# Editing a nanobody against chorismate mutase

Target, chorismate mutase from Thermotogae: MIAIRGATSVDKNEKEEIMKKSIELFEQIQKQNYINSITSIIVSVTKDITAYNPATAIRYEENLINTPLMCVQEAEMDNSPKGIIRVLIHCDSATQKHVYLHRAKELRPDLEDFNV

Starting nanobody, numbered sequentially along the chain: QVQLVESGGGSVQAGGSLRLSCAASGSIFRLGAMGWFRQAPGKEREGVAALIVKSGDTYYADSVKGRFTVSLDNAKNTVYLQMNSLKPEDTALYYCAARNFSKFFLLEPTLYRYWGQGTQVTVSA

Here is the predicted structure of the unmutated complex.
Amino acid sequence: MIAIRGATSVDKNEKEEIMKKSIELFEQIQKQNYINSITSIIVSVTKDITAYNPATAIRYEENLINTPLMCVQEAEMDNSPKGIIRVLIHCDSATQKHVYLHRAKELRPDLEDFNV
Amino acid sequence: QVQLVESGGGSVQAGGSLRLSCAASGSIFRLGAMGWFRQAPGKEREGVAALIVKSGDTYYADSVKGRFTVSLDNAKNTVYLQMNSLKPEDTALYYCAARNFSKFFLLEPTLYRYWGQGTQVTVSA
């Protein structure tokens, strides 16, 4: 069992933007990895993301209906970035490529191979 | 992985018809949605028509409603786009695309994982 991380950003605290970015992140993680099965998913949001639960958007993936999925609020720290959605996926996978999209690329500049 | 191969593109006069085909192969059992996208020169790629694989529900851009029909042959794993009453504005490179997500934003190109190489459709006045 391994863990795969990912993050993305939203430009607006709006349901459609949050749903679209959440689905995009999850699809990109699956595109860049050979995941055989998913055990659990933890999603975090920054405090300013309130209009929609990213975990709800991800749960509509048909092969996740029975997968444990939890959304938490990210710890608020001074100078924390705004509009960030993160995921942590516990899985059986042949690969472990972490995926950072949009403004979230600034969180891991050392992961050049995972920039989209 | 999933491979998508388009065919059926070509040139036609305005008012004419074309039928595009897209054969899917590989690890296709997880596909939730398939659809057609197009890109005209100097424009962004846009959704044209898509369907949900399991339910067969279809979705169309407003600009093609009533003229285009998307359909799926499950036995052949092939999605079709029947294009009738073609207009010069329909001239574009047409792509087949697929993804695992079945619901929401069916015509949003950034949410599709697998893409074909495209087939050109040209409609002359």

All structures here were computed, and every statement about binding is a prediction from a modeled interface, not a measurement.

## F104I and L111T

The first candidate carried F104I and L111T in the nanobody's CDR3, and predicted affinity was lower. Neither it nor the starting design could be placed reliably on the target, so contacts offered no explanation. The starting design remained the reference.

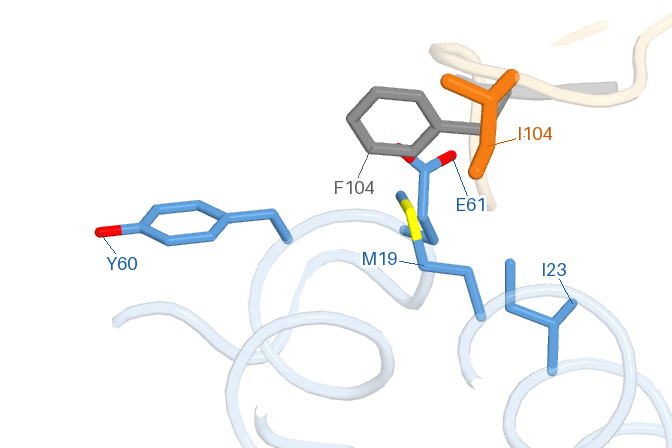
F104I near target Met19, Ile23, Tyr60 and Glu61, with the old side chain gray, the new one orange and target residues blue. Each close-up shows one of several predicted models, with close polar atoms joined by dashes; the text counts only contacts that most of the models share.

## A33S and R113A

With A33S in CDR1 and R113A in CDR3, computed binding went up sharply. A credible pose emerged, with Ala113 resting against the target's helical Glu27 and Lys31 and hydrogen-bonding to Lys31 through its backbone. Ser33 made no consistent contact. Removing a long cation beside Lys31 may have eased crowding or repulsion, but neither edit was tested alone. Both entered the reference.

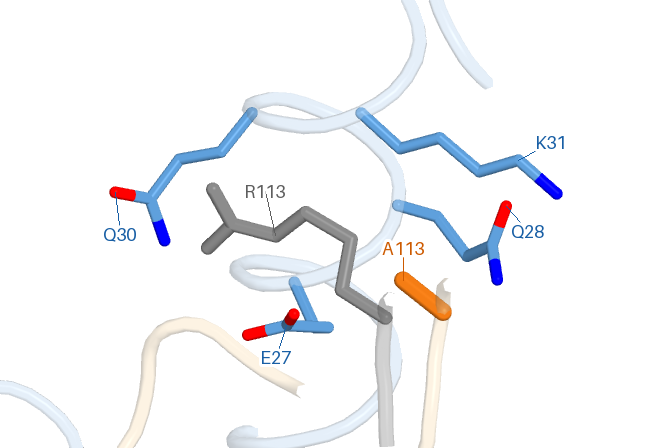
R113A beside target Glu27, Gln30 and Lys31.

## E108P

E108P, in CDR3, was predicted to weaken binding greatly. Glu108 had formed a salt bridge with target Lys20, and the proline candidate had no dependable pose. Proline removes the charge and constrains the backbone, and either could have mattered. The edit was dropped.

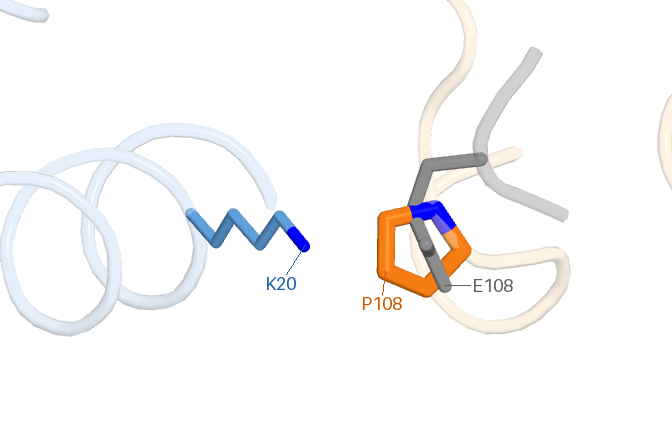
E108P near target Lys20, with the candidate laid onto the reference pose.

## L111I

The predicted effect of L111I, in CDR3, was strongly negative. Leu111 had lain against target Lys20, Ile23 and Glu24, whereas isoleucine missed Lys20. The pose shifted: binder Phe101 gained contact with target Gln30, but binder Asn100 lost its hydrogen bonds and packing with Glu27. Isoleucine branches nearer the backbone, which suggested that shape mattered as well as hydrophobicity. Leucine stayed.

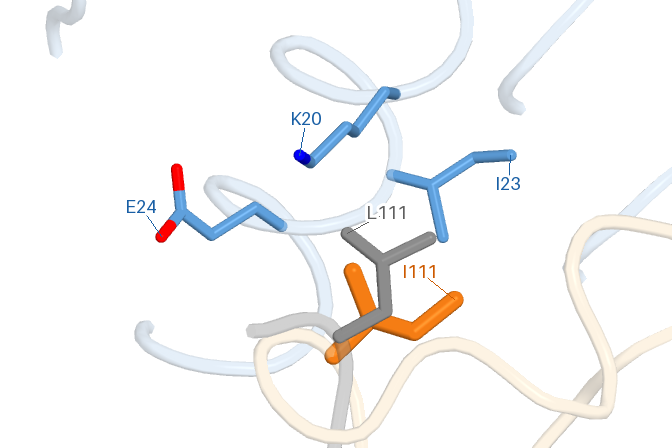
L111I against target Lys20, Ile23 and Glu24.

## L31R and Y114E

Pairing L31R in CDR1 with Y114E in CDR3 was expected to hurt. Arg31 reached target Glu62 and Asn63, where leucine had made no lasting contact, but Glu114 only grazed the target Lys31 that tyrosine had leaned on. Elsewhere, binder Gln1 bonded to the backbone of target Asn33 and Phe101 met Ala57, while Phe104 left Ile23. The lost packing may have outweighed the gains, and neither edit was kept.

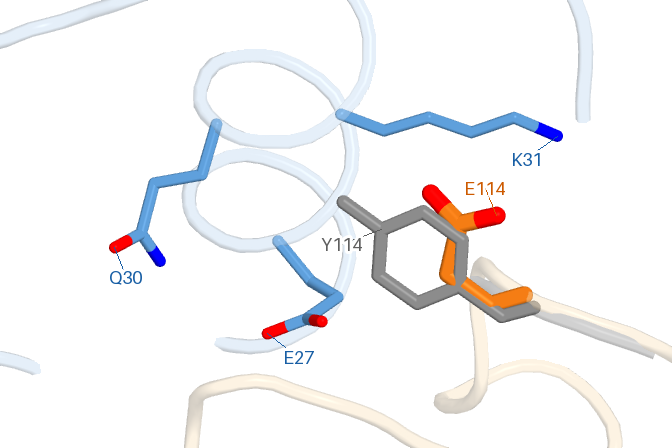
Y114E beside target Glu27, Gln30 and Lys31.

## K54Y and N100I

Predicted affinity was higher with K54Y in CDR2 and N100I in CDR3. Tyr54 replaced a salt bridge to target Glu62 with packing against that residue. Ile100 gave up asparagine's side-chain hydrogen bond to Glu27 but kept the backbone bond and the packing with Glu27 and Gln30.

Binder Arg30 also gained hydrogen bonds to the backbone of target Gln30 and Asn33, and the backbone of binder Lys103 bonded to Glu61. Exposed polar pairs compete with water, so losing them may have cost little. The edits, whose contributions could not be separated, joined the reference together.

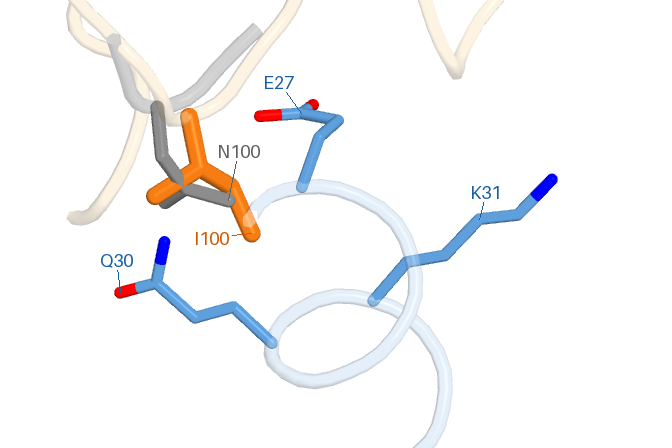
N100I against target Glu27, Gln30 and Lys31.

## Y54K and L111K

Y54K in CDR2, combined with L111K in CDR3, sent computed binding far down. The model no longer settled on a pose, leaving no reliable counterpart to the Tyr54 and Leu111 contacts. Lys54 had been compatible with a pose earlier, so suspicion fell on Lys111, a cation introduced beside target Lys20 and Ile23. The reference stood.

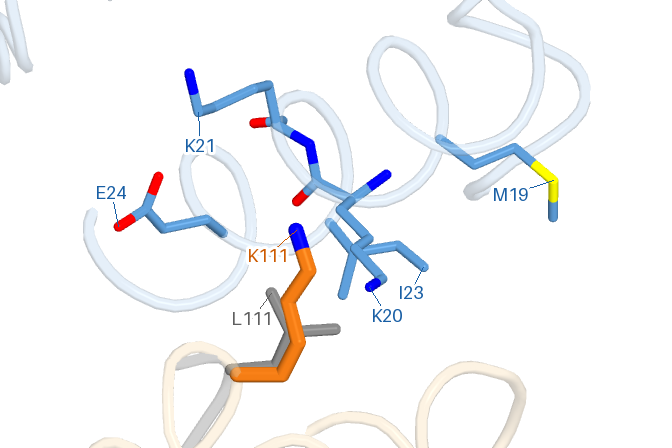
L111K near target Lys20, Ile23 and Glu24, with the candidate laid onto the reference pose.

## R30S and F101H

R30S in CDR1 and F101H in CDR3 were together expected to hurt considerably. Ser30 lost arginine's bonds to the target backbone. Phe101 had nestled among target Ile23, Phe26, Ile58 and Glu61. Histidine kept the backbone bond to Glu27 and added a hydrogen bond to Glu61, but lost Phe26 and Ile58. Binder Lys103 also lost its bond to Glu61. A polar ring may have suited this largely nonpolar patch poorly, though R30S could also have been responsible. Both were discarded.

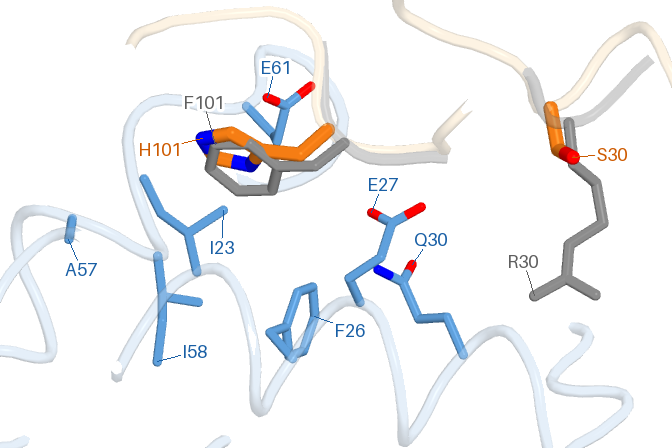
F101H, made alongside R30S, among target Ile23, Phe26, Ile58 and Glu61.

## F101V

F101V, alone in CDR3, was predicted to strengthen binding. Valine lost target Ile58 but retained Ile23, Phe26, Glu61 and the backbone bond to Glu27, against which it now also packed. Binder Phe104 gained contact with Ala57. A smaller nonpolar side chain apparently let the loop sit more snugly, and this candidate became the reference.

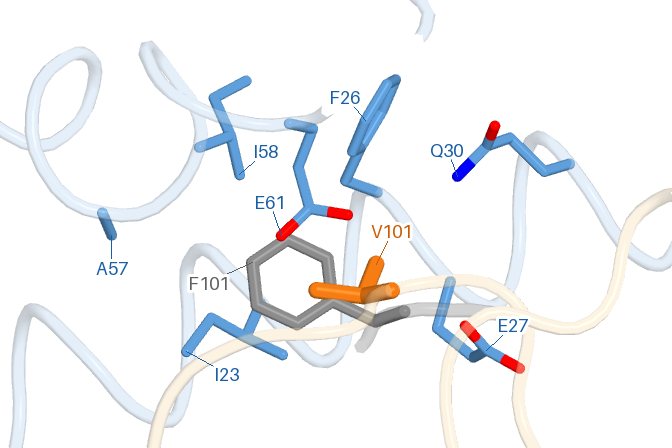
F101V among target Ile23, Phe26, Glu27 and Glu61.

## R99A

The CDR3 edit R99A made predicted affinity much lower. Arg99 had rested against target Glu27, and with alanine the pose became uncertain. That modest contact hardly explained so large a loss; arginine may also have supported the loop or complemented the nearby negative charge. It was retained.

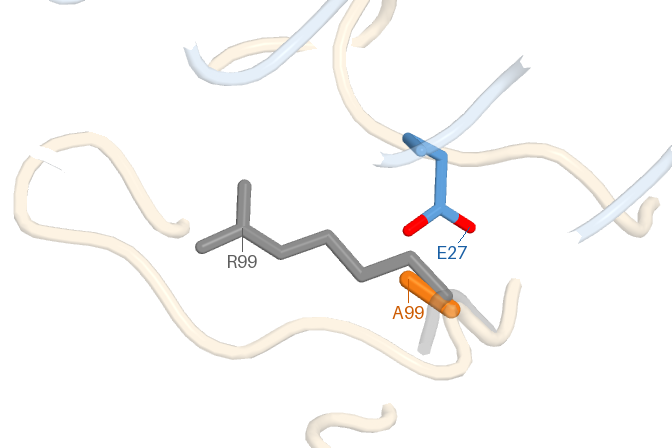
R99A near target Glu27, with the candidate laid onto the reference pose.

## R99S and S102F

For R99S with S102F, both in CDR3, the predicted effect was heavily negative, and no trustworthy pose remained. Ser102 had hydrogen-bonded to target Glu61 through both backbone and side chain, and phenylalanine lacks the necessary hydroxyl. Since shortening Arg99 had already been damaging alone, the cost of S102F was unclear. Neither went forward.

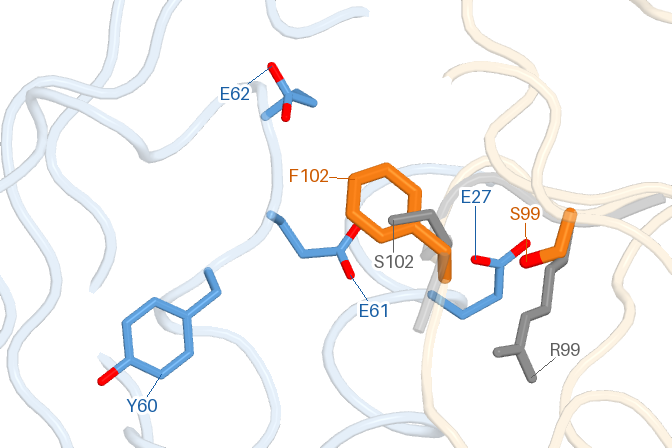
S102F and R99S near target Glu27, Tyr60 and Glu61, with the candidate laid onto the reference pose.

## R30A and V101K

Computed binding went down steeply with R30A in CDR1 and V101K in CDR3. Ala30 lost arginine's bonds to the target backbone. Lys101 kept Ile23 and the backbone bond to Glu27, and bonded to the backbone of target Ala57, Ile58 and Tyr60, but stopped packing with Phe26, Glu27 and Glu61.

Binder Gln1 gained a bond to the backbone of target Lys31, and Phe104 traded Ala57 for Tyr60, while Ile100 lost its packing with Glu27 and Lys103 its bond to Glu61. The new bonds may not have repaid the cost of placing a charge in a nonpolar patch, but the loss of Arg30 again confounded that reading. The reference was unchanged.

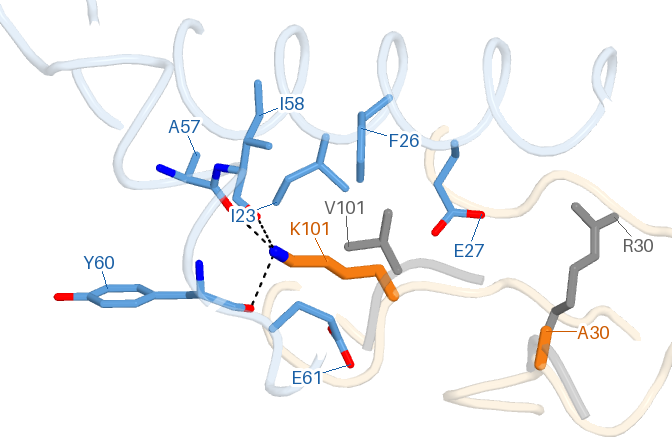
V101K, made alongside R30A, among target Ile23, Phe26, Ala57, Ile58 and Tyr60.

## F29Y and L111N

F29Y in CDR1 plus L111N in CDR3 was predicted to weaken binding severely. The candidate could not be placed with confidence. Phe29 had made no stable target contact, so replacing the well-seated Leu111 with a polar amide was the likelier cause. Both edits were set aside.

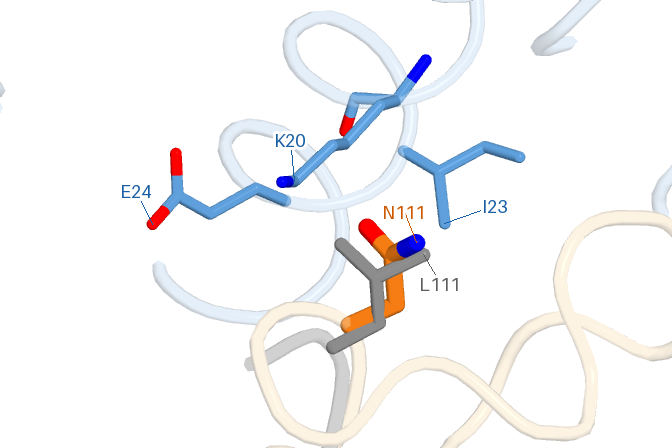
L111N near target Lys20, Ile23 and Glu24.

## F105Y and E108D

F105Y and E108D, both in CDR3, left predicted affinity about the same. Tyr105 kept phenylalanine's contacts with target Glu16, Met19 and Lys20, though not Ile23, and Asp108 preserved the salt bridge to Lys20. Retaining a ring and an acid seemed sufficient, but with no clear gain the reference stayed.

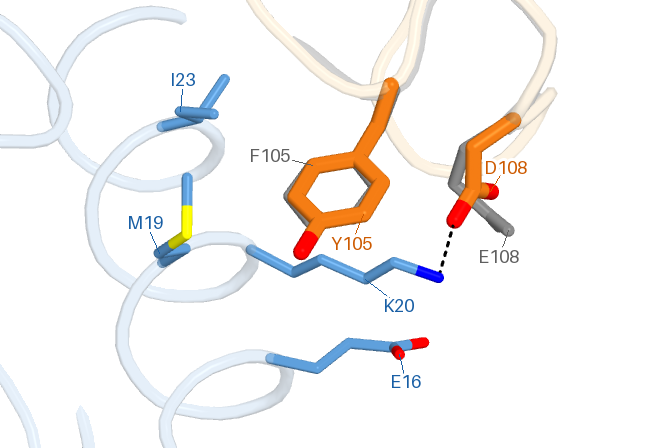
F105Y and E108D along target Glu16, Met19, Lys20 and Ile23.

## R99K

R99K, in CDR3, was expected to hurt badly. Lysine kept the positive charge but only brushed target Glu27. Taken with the alanine and serine candidates, this suggested that arginine's reach and flat guanidinium group mattered beyond charge. Arg99 remained.

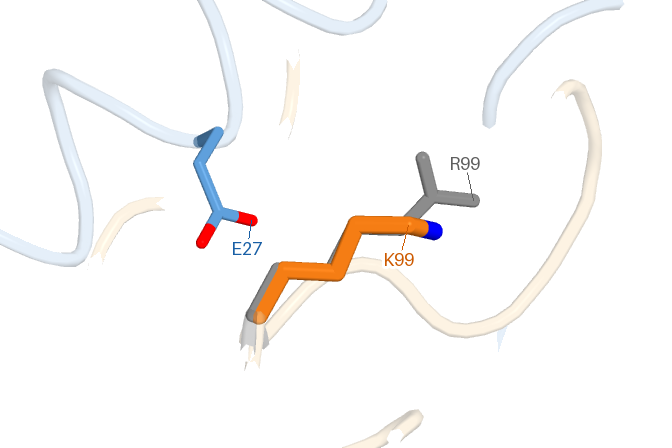
R99K beside target Glu27.

## L111T

With L111T alone in CDR3, computed binding went down. Threonine touched target Ile23 but lost Lys20 and Glu24, and binder Phe105 slipped off Ile23. Like the other replacements here, it apparently could not reproduce leucine's combination of reach, shape and nonpolar surface. It was not adopted.

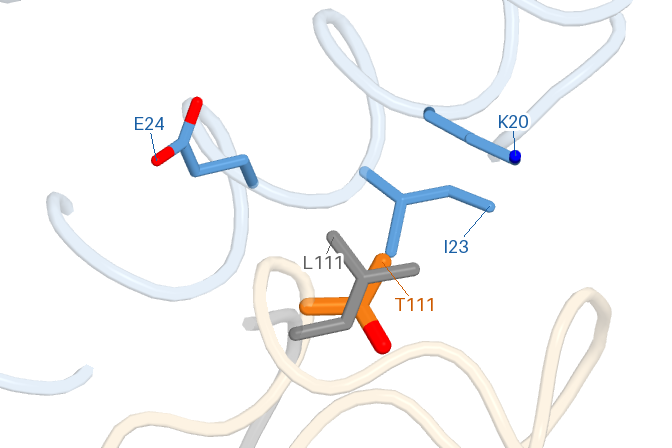
L111T against target Lys20, Ile23 and Glu24.

## The final design

The best design was the F101V candidate, which also carried A33S, K54Y, N100I and R113A. Its modeled interface was confident, and its predicted affinity was far higher than at the start.

Final sequence: QVQLVESGGGSVQAGGSLRLSCAASGSIFRLGSMGWFRQAPGKEREGVAALIVYSGDTYYADSVKGRFTVSLDNAKNTVYLQMNSLKPEDTALYYCAARIVSKFFLLEPTLYAYWGQGTQVTVSA

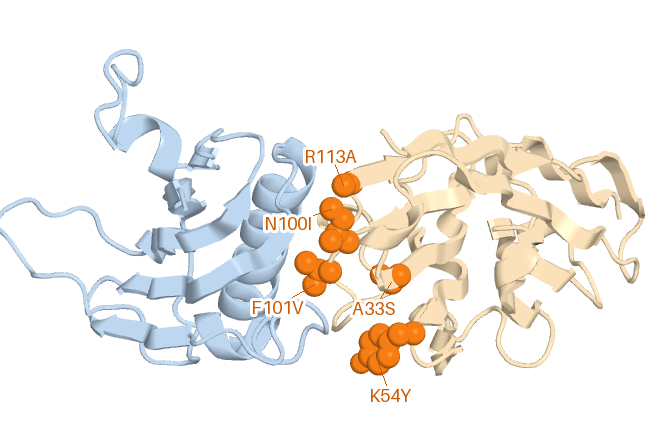
The whole final complex, with the target pale blue, the binder pale orange and side chains that differ from the start as orange spheres.

## What this target wants from a binder

The predictions favored a CDR3 lying along the target's helical face from Glu16 to Lys31 and reaching the loop at Tyr60 and Glu61. Around target Met19, Ile23 and Phe26, they favored nonpolar side chains: compact Val101, aromatic rings at binder positions 104 and 105, and specifically leucine at 111.

Polar anchors surrounded this core. Binder Arg99 lay against target Glu27, which also bonded to the backbone of Ile100 and Val101. Ser102 and the Lys103 backbone held Glu61, and an acid at 108 paired with Lys20. With support only from paired edits, the predictions also favored small Ala113 and aromatic Tyr114 beside target Lys31, Tyr54 against Glu62, and Arg30 reaching the target backbone.

They disfavored replacing Arg99 or Leu111, even conservatively, and putting proline at 108. Less certainly, they disfavored polar side chains at 101 combined with the loss of Arg30, even when new hydrogen bonds formed.